Engineer: What is the starting design, and how does it sit on its target? The target is a ClbS/DfsB family four-helix bundle protein from Actinomycetes: MARPQTQNELITANNIQFEKLLGILESIPPTCCVTDFPLVFADNGSEAHWQRDKNCKDIIVHLYEWQRLWLEWVDANMAGEKHTFLPSPYTWNNYAGLNEEFKEKHQNTTYREALALLKTTHDDVLARVHTLSNEELFNKKYFSFTGTTSLGSYTVSATSSHYEWAIKKIRTYKNLCNNCKPNPCRYLRDSATSVPSRLNTQLYPSF

The binder is a 74-residue minibinder: MKEFYKLAYEYQKKNGVGFGEAQAEVIATKAAEKYGLSDEEFEEAFDDYLDGLYYYFMVGSGESYIKMVLKELQ

Here is the predicted structure of the unmutated complex.
């Protein structure tokens, strides 16, 4: 899905991708939704997130925590407080530790609790987006607290694009979980997409 | 990757910007050299690379993204 550049595109993409996320989770046998991924899943790549996320719940709390950070950041700055997106002591140089912290925080969070948390932040982010104009969301210079990019870009990364990433991982797991079902292979738009010849703009491949 | 990070770190120190912004600048500079980008096209490339960097940093695939775009720009 092309990266949103307006409020309407952002809301539409967010709702479409959230529905797809819930749909793919519902399509997995219930026992698989609460079962750790098979070991072959961890070998799907060298990236930290393949080894970090052990089950569907780990993916869901990861989505929730980034949206929680977004909400705290936006609400604080709109109230006049100076608040950075990444909590101290994290920066974009060492953010990987934050992702592990989120996972550790939720070791005892159940699958159903994680879904409820994500639904809450999903709705809360959309509520904030509905109060913001296209200019507030996508003019890079409208808010000083967003630095050199826009609030809308941060929002897309924490919502619709993040959901696309999660859906691709969960689909990989679903294919392994469904090995006993004799269904023809069907794919939705998958991660095997072309990158624009000049710029890497509209599609984010999965790694 | 050592050379890329060295360039980004030097840019960050010289210009007082965030490391993500420095990385996007280095990548967009390479794109401008390869494709002969106008100032407007450079700004668009910078914005796109920065958005990609922040997205991939969130999911934990930042280094793979950087390797992919640098390879495409060779």
């Amino acid at each position: 899905m092309a990266r949103p550049q307006t409020q309407n595109e952002l809301i539409t993409a967010n709702n479409i991708q959230f529905e797809k996320l819930l749909g793919i989770l519902e399509s997995i046998p219930p026992t698989c939704c609460v079962t750790d991924f098979p070991l072959v899943f961890a070998d799907n790549g060298s990236e930290a997130h393949w080894q970090r996320d052990k089950n569907c719940k780990d993916i869901i709390v990861h989505l929730y925590e980034w949206q929680r950070l977004w909400l705290e950041w936006v609400d604080a700055n709109m109230a006049g407080e100076k608040h950075t997106f990444l909590p101290s002591p994290y920066t974009w140089n060492n953010y990987a530790g934050l992702n592990e912290e989120f996972k550790e925080k939720h070791q005892n969070t159940t699958y159903r609790e994680a879904l409820a948390l994500l639904k809450t932040t999903h709705d809360d982010v959309l509520a904030r987006v509905h109060t913001l104009s296209n200019e507030e969301l996508f003019n890079k210079k409208y808010f000083s607290f967003t630095g050199t990019t826009s609030l809308g870009s941060y929002t897309v990364s924490a919502t619709s694009s993040h959901y696309e990433w999660a859906i691709k991982k969960i689909r990989t797991y679903k294919n392994l979980c469904n090995n006993c079902k004799p269904n023809p292979c069907r794919y939705l738009r998958d991660s095997a997409t072309s990158v624009p010849s000049r710029l890497n703009t509209q599609l984010y491949p999965s790694f | 990757m050592k050379e890329f990070y060295k360039l980004a770190y030097e840019y960050q120190k010289k210009n007082g910007v965030g490391f993500g912004e420095a990385q996007a600048e280095v990548i967009a500079t390479k794109a401008a050299e390869k494709y002969g980008l106008s100032d407007e096209e450079f700004e668009e490339a910078f914005d796109d690379y920065l958005d990609g960097l922040y997205y991939y940093f969130m999911v934990g695939s930042g280094e793979s993204y950087i390797k992919m775009v640098l390879k495409e720009l060779q």

Analyst: Every structure and binding change here is a computed prediction, not an experimental observation. Binder helix 3 supplies much of the interface. Its Tyr54 and Phe57 lie against target Trp92, Met58 nestles against target Trp66, Phe85 and Ser157, and Asp47 forms a salt bridge with target Lys140. From the flanking helices, binder Glu21 hydrogen-bonds to target Thr148, and binder Ser64 to target Glu47. Each round builds on the best design so far, the template.

Engineer: What does p.Phe57Ala do in helix 3?

Analyst: It outperforms the start in silico and becomes the template. Alanine keeps the ring's contacts with target Trp92 and Tyr95, and its backbone gains a hydrogen bond to target Asn99. The smaller side chain may let the main chain settle closer in this setting.

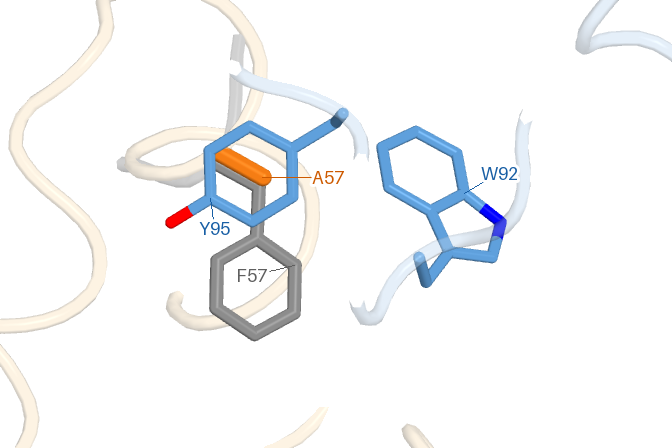
Binder p.Phe57Ala beside target Trp92 and Tyr95, with the old side chain gray, the new one orange and target residues blue. The close-ups each come from a single predicted structure, whose polar contacts are dashed; a bond that most other predictions lack is treated as absent in the text.

Engineer: And next door, p.Met58Arg?

Analyst: That underperforms badly in silico. Methionine fits against target Trp66, Phe85 and Ser157, whereas the arginine variant cannot be placed reliably. A long, charged group probably suits this aromatic pocket poorly.

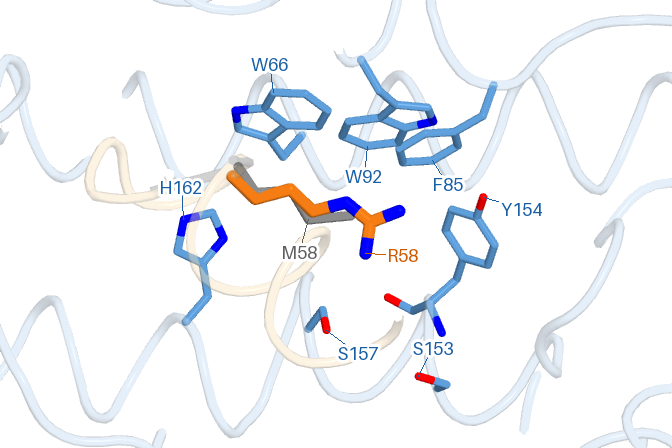
Binder p.Met58Arg among target Trp66, Phe85, Ser157 and His162.

Engineer: How about p.Tyr56Glu and p.Val59Pro in helix 3, with p.Tyr65Phe in helix 4?

Analyst: Together they greatly underperform in silico, leaving the binding mode uncertain. In the template, Tyr56 rests on target Tyr204, Pro205 and Phe207, Val59 makes a backbone hydrogen bond to target Arg52, and Tyr65 only grazes target Phe207. Lost aromatic packing or a helix distorted by proline could be responsible, but the effects are not separated.

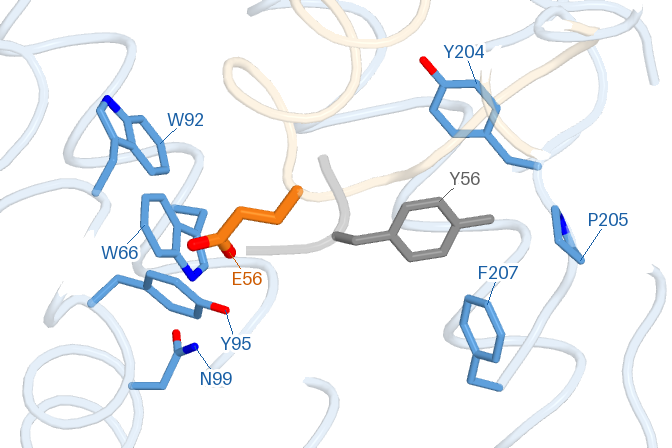
Binder p.Tyr56Glu near target Tyr204, Pro205 and Phe207.

Engineer: What happens with p.Met58Gln?

Analyst: It underperforms by a wide margin in silico. Methionine's fit against target Trp66 and Phe85 gives way to no dependable arrangement. Glutamine is similar in length but polar, so lost hydrophobic contact is a plausible cause.

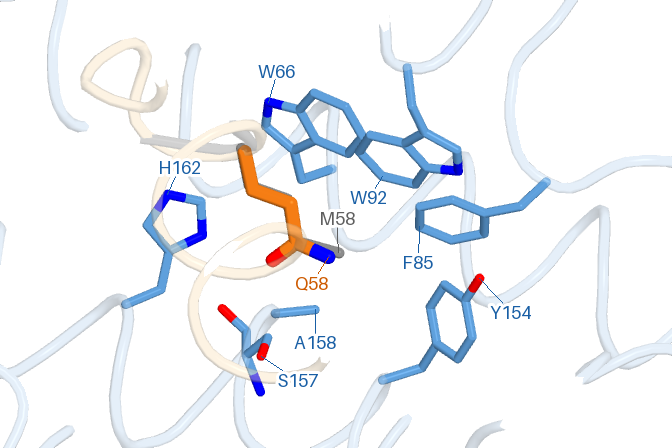
Binder p.Met58Gln with target Trp66, Phe85 and His162.

Engineer: Suppose a round combines p.Phe19Ala in helix 2 with p.Glu41Asp and p.Ala57Leu in helix 3?

Analyst: The combination heavily underperforms in silico, and its placement is unresolved. Beforehand, binder Phe19 touches target Asn93, binder Glu41 brushes target Arg198 and Leu199, and binder Ala57 meets target Trp92 and Tyr95. No single replacement can be blamed.

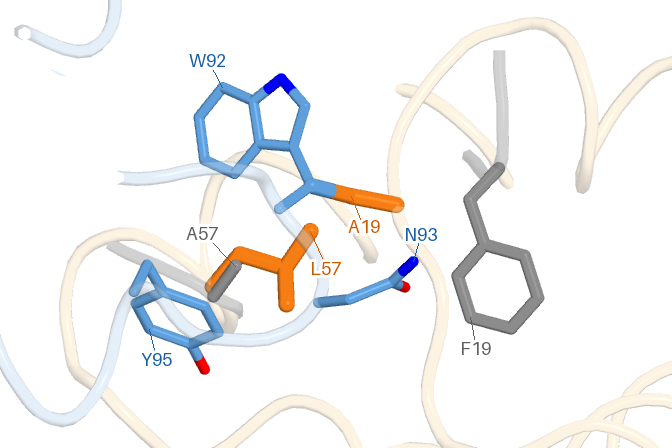
Binder p.Ala57Leu and p.Phe19Ala near target Trp92, Asn93 and Tyr95.

Engineer: And p.Leu50Arg, in helix 3?

Analyst: In silico it underperforms severely. Leucine leans on target Thr148, while arginine yields no trustworthy complex. Putting a charge at this close contact may be costly.

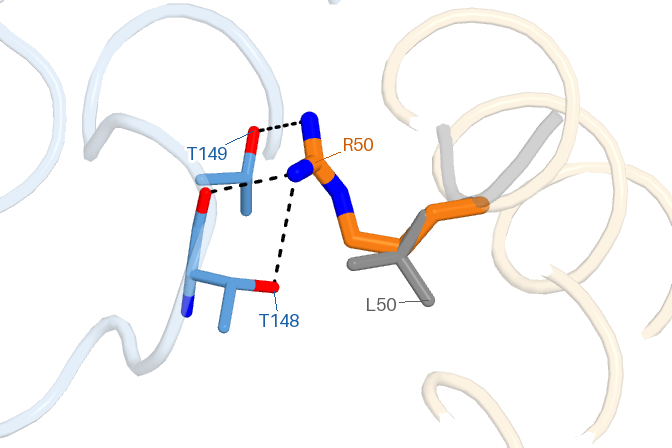
Binder p.Leu50Arg beside target Thr148 and Thr149.

Engineer: What does p.Tyr56Asp do alone?

Analyst: It greatly underperforms in silico, with no clear docking geometry. Tyrosine covers target Tyr204, Pro205 and Phe207 and hydrogen-bonds to that proline's backbone. A short carboxylate is probably a poor partner for this nonpolar patch, which also fits the earlier glutamate variant.

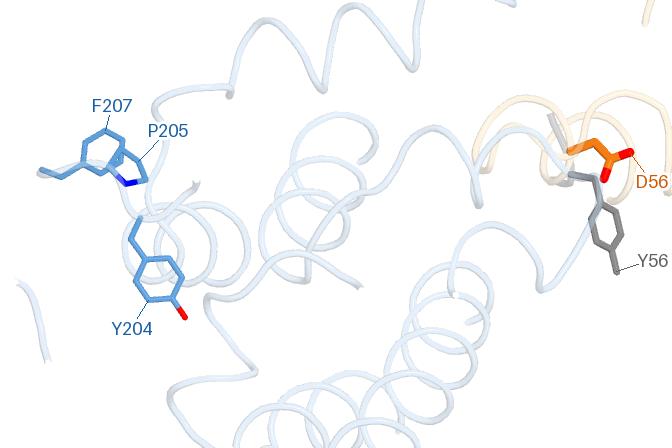
Binder p.Tyr56Asp with target Tyr204, Pro205 and Phe207.

Engineer: What about p.Gly60His, in the loop after helix 3?

Analyst: The variant underperforms sharply in silico and has no well-defined position on the target. Glycine only skims target Glu47, His49, Arg52 and their neighbours. Histidine may crowd that spot, or the turn may need glycine's flexibility.

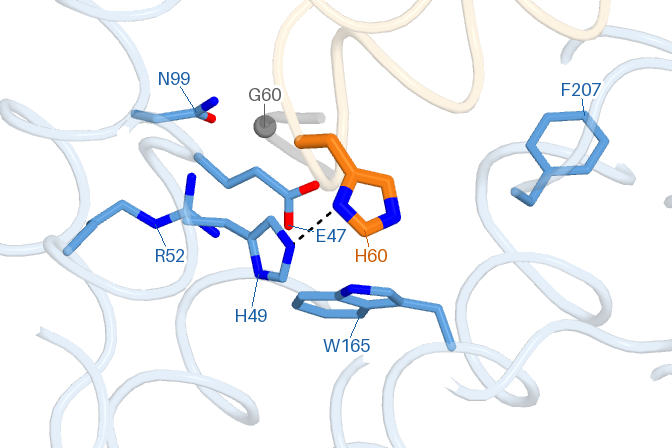
Binder p.Gly60His among target Glu47, His49, Arg52 and Asn99.

Engineer: How does p.Tyr55Asp fare in helix 3?

Analyst: It outperforms the template in silico and is carried forward with Ala57. Tyrosine lies against target Ser157, Ser161 and Tyr204; aspartate hydrogen-bonds to Ser157 and forms a salt bridge with target Arg3. The binder shifts, and its Asp51 also pairs with Arg3. That charge pairing seems to outweigh the losses, which include the hydrogen bonds from binder Asp51 to target Thr149 and binder Ala57 to target Asn99.

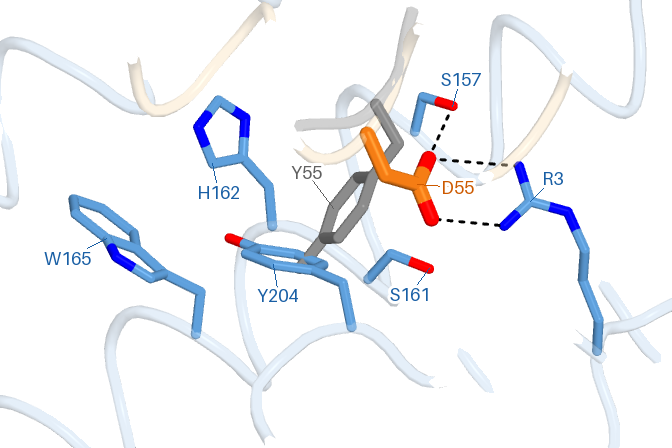
Binder p.Tyr55Asp near target Arg3, Ser157, Ser161 and Tyr204.

Engineer: On this template, what does p.Met58Gln do?

Analyst: It strongly underperforms in silico. Glutamine still touches target Trp66 and His162 and adds a hydrogen bond to the backbone of target Ser157. However, the contact with target Phe85 disappears, as do backbone hydrogen bonds to target His62 and Trp66. The polar gain apparently does not repay those losses.

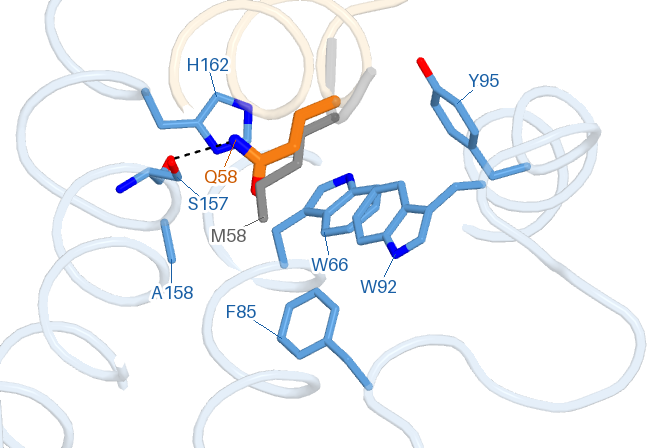
Binder p.Met58Gln among target Trp66, Phe85, Ser157 and His162.

Engineer: And restoring the ring with p.Ala57Phe?

Analyst: The two are about level in silico, so Ala57 stays. Either residue contacts target Trp92 and Tyr95. Alanine's earlier advantage may have depended on the bond to target Asn99, which it lacks in this template.

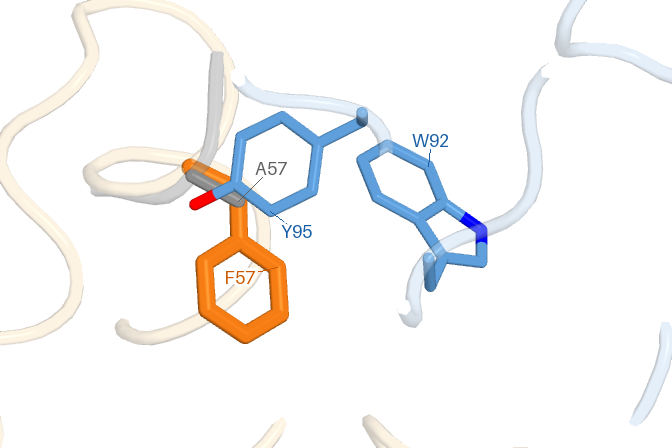
Binder p.Ala57Phe beside target Trp92 and Tyr95.

Engineer: What comes of p.Val59Met, at the end of helix 3?

Analyst: It roughly matches the template in silico, and valine remains. Both residues touch target Trp165 and bond through their backbone to target Arg52. Nearby contacts rearrange without evident net benefit.

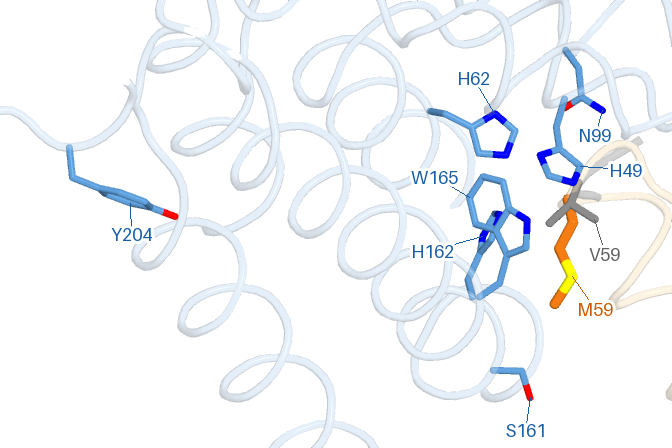
Binder p.Val59Met near target His49, His162 and Trp165.

Engineer: Over in helix 2, what about p.Gly20Leu?

Analyst: It outperforms by a wide margin in silico and joins the template. Glycine has no lasting contact, whereas leucine reaches target Trp92. Binder Tyr54 also gains a hydrogen bond to target Tyr154, though binder Met58 loses its backbone bond to target His62. Covering more of the tryptophan likely helps, and leucine may also steady the helix.

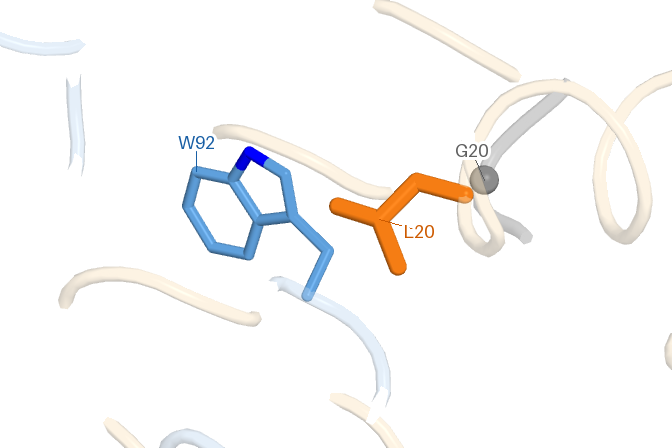
Binder p.Gly20Leu beside target Trp92.

Engineer: How does a round of p.Gly18Asn, p.Phe46Tyr and p.Met58Gln turn out?

Analyst: This set outperforms in silico, and all three replacements are kept. In the loop before helix 2, Asn18 reaches target Trp92, where glycine has no stable contact. In helix 3, Tyr46 retains phenylalanine's packing against target Thr148 and adds a hydrogen bond to it. Binder Gln58 gives up methionine's contacts with target Phe85 and Tyr154 but hydrogen-bonds to target His162. Since glutamine alone fares poorly on earlier templates, it may be helpful here or merely carried by its companions.

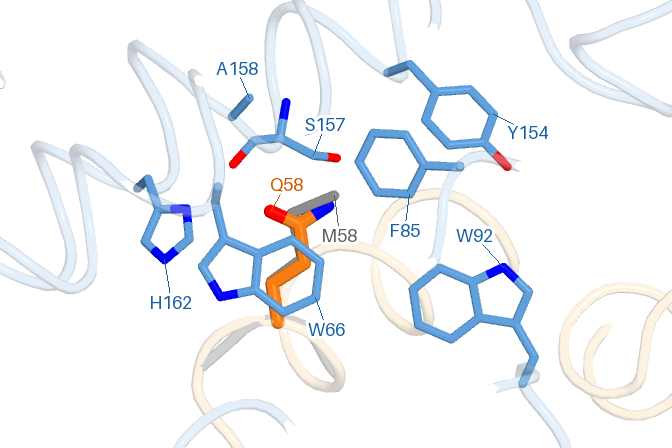
Binder p.Met58Gln with target Trp66, Phe85, Tyr154 and His162.

Engineer: What does p.Val59Thr change?

Analyst: Performance in silico is essentially unchanged, so the template stands. Threonine is shaped like valine and preserves both the contact with target Trp165 and the backbone bond to target Arg52.

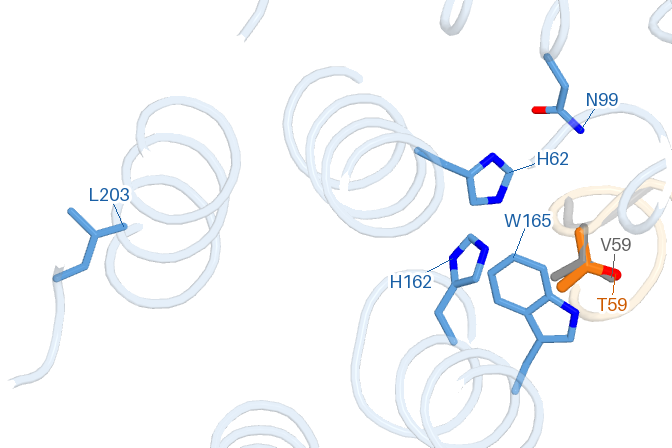
Binder p.Val59Thr near target His162 and Trp165.

Engineer: And p.Tyr56Phe?

Analyst: It comes out about even in silico and is not adopted. Binder Tyr56 has no persistent contact in this template, while phenylalanine touches target Phe207. The hydroxyl appears dispensable here.

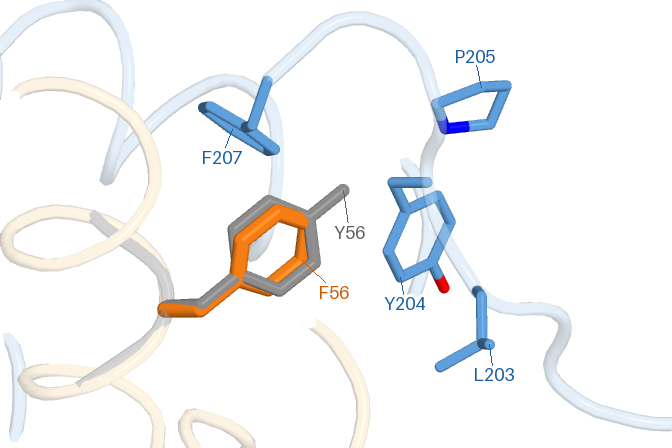
Binder p.Tyr56Phe beside target Tyr204, Pro205 and Phe207.

Engineer: What about p.Gln12Ser in helix 1, together with p.Phe19Ser and p.Tyr46Gln?

Analyst: They greatly underperform in silico. In the template, Gln12 hydrogen-bonds to target Asn93, Phe19 rests against target Trp92 and Asn93, and Tyr46 engages target Thr148. None of the new residues holds a contact. The binder also shifts, losing the grip of its Asn18 on Trp92 and the hydrogen bonds from its Glu21 to Thr148. These positions may brace the interface, though their individual shares are unknown.

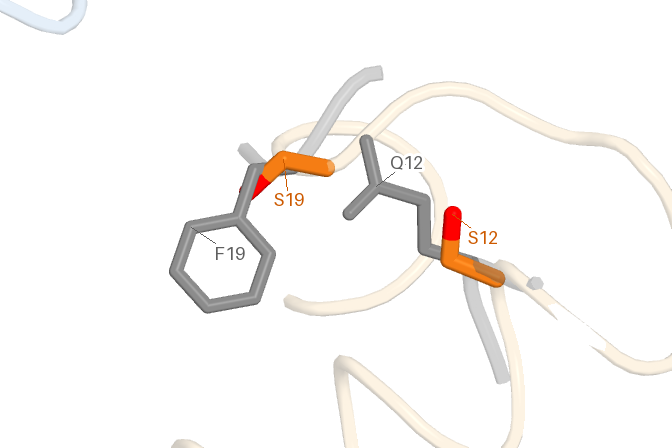
Binder p.Phe19Ser and p.Gln12Ser, with the old binder overlaid on the new pose.

Engineer: Which design is best overall?

Analyst: The one carrying p.Gly18Asn, p.Gly20Leu, p.Phe46Tyr, p.Tyr55Asp, p.Phe57Ala and p.Met58Gln. It far outperforms the start in silico, and its interface is predicted with confidence. Its sequence is: MKEFYKLAYEYQKKNGVNFLEAQAEVIATKAAEKYGLSDEEFEEAYDDYLDGLYDYAQVGSGESYIKMVLKELQ

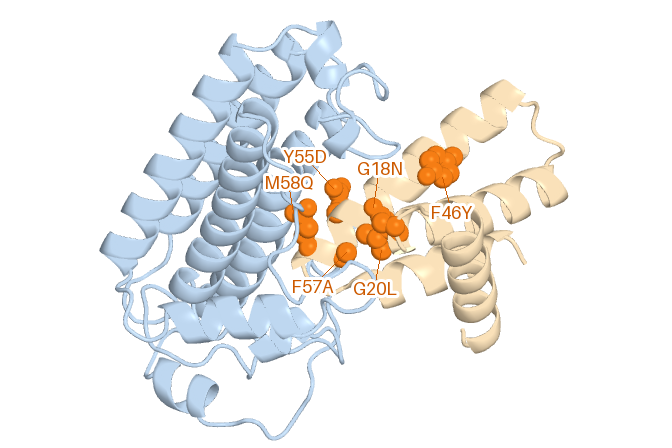
The whole final complex, with the target pale blue, the binder pale orange and side chains that differ from the start as orange spheres.

Engineer: So what does this target want from a binder?

Analyst: The predictions favor covering target Trp92, most clearly with hydrophobic binder Leu20, alongside binder Asn18, Phe19, Tyr54 and Ala57. They favor acids at binder positions 51 and 55 facing target Arg3. The best design also pairs its Glu43 and Asp47 with target Lys140 and hydrogen-bonds its Glu21 and Tyr46 to target Thr148.

Binder position 58 occupies the pocket at target Trp66 and His162. Methionine is preferred in single comparisons, and glutamine is supported only in the final combination. There is more freedom at binder position 57 for alanine or phenylalanine, at 59 for valine, methionine or threonine, and at 56 for tyrosine or phenylalanine.

On the binder, the predictions argue against arginine at 50 or 58, aspartate at 56, histidine in place of Gly60, and trimming Gln12, Phe19 and Tyr46 together.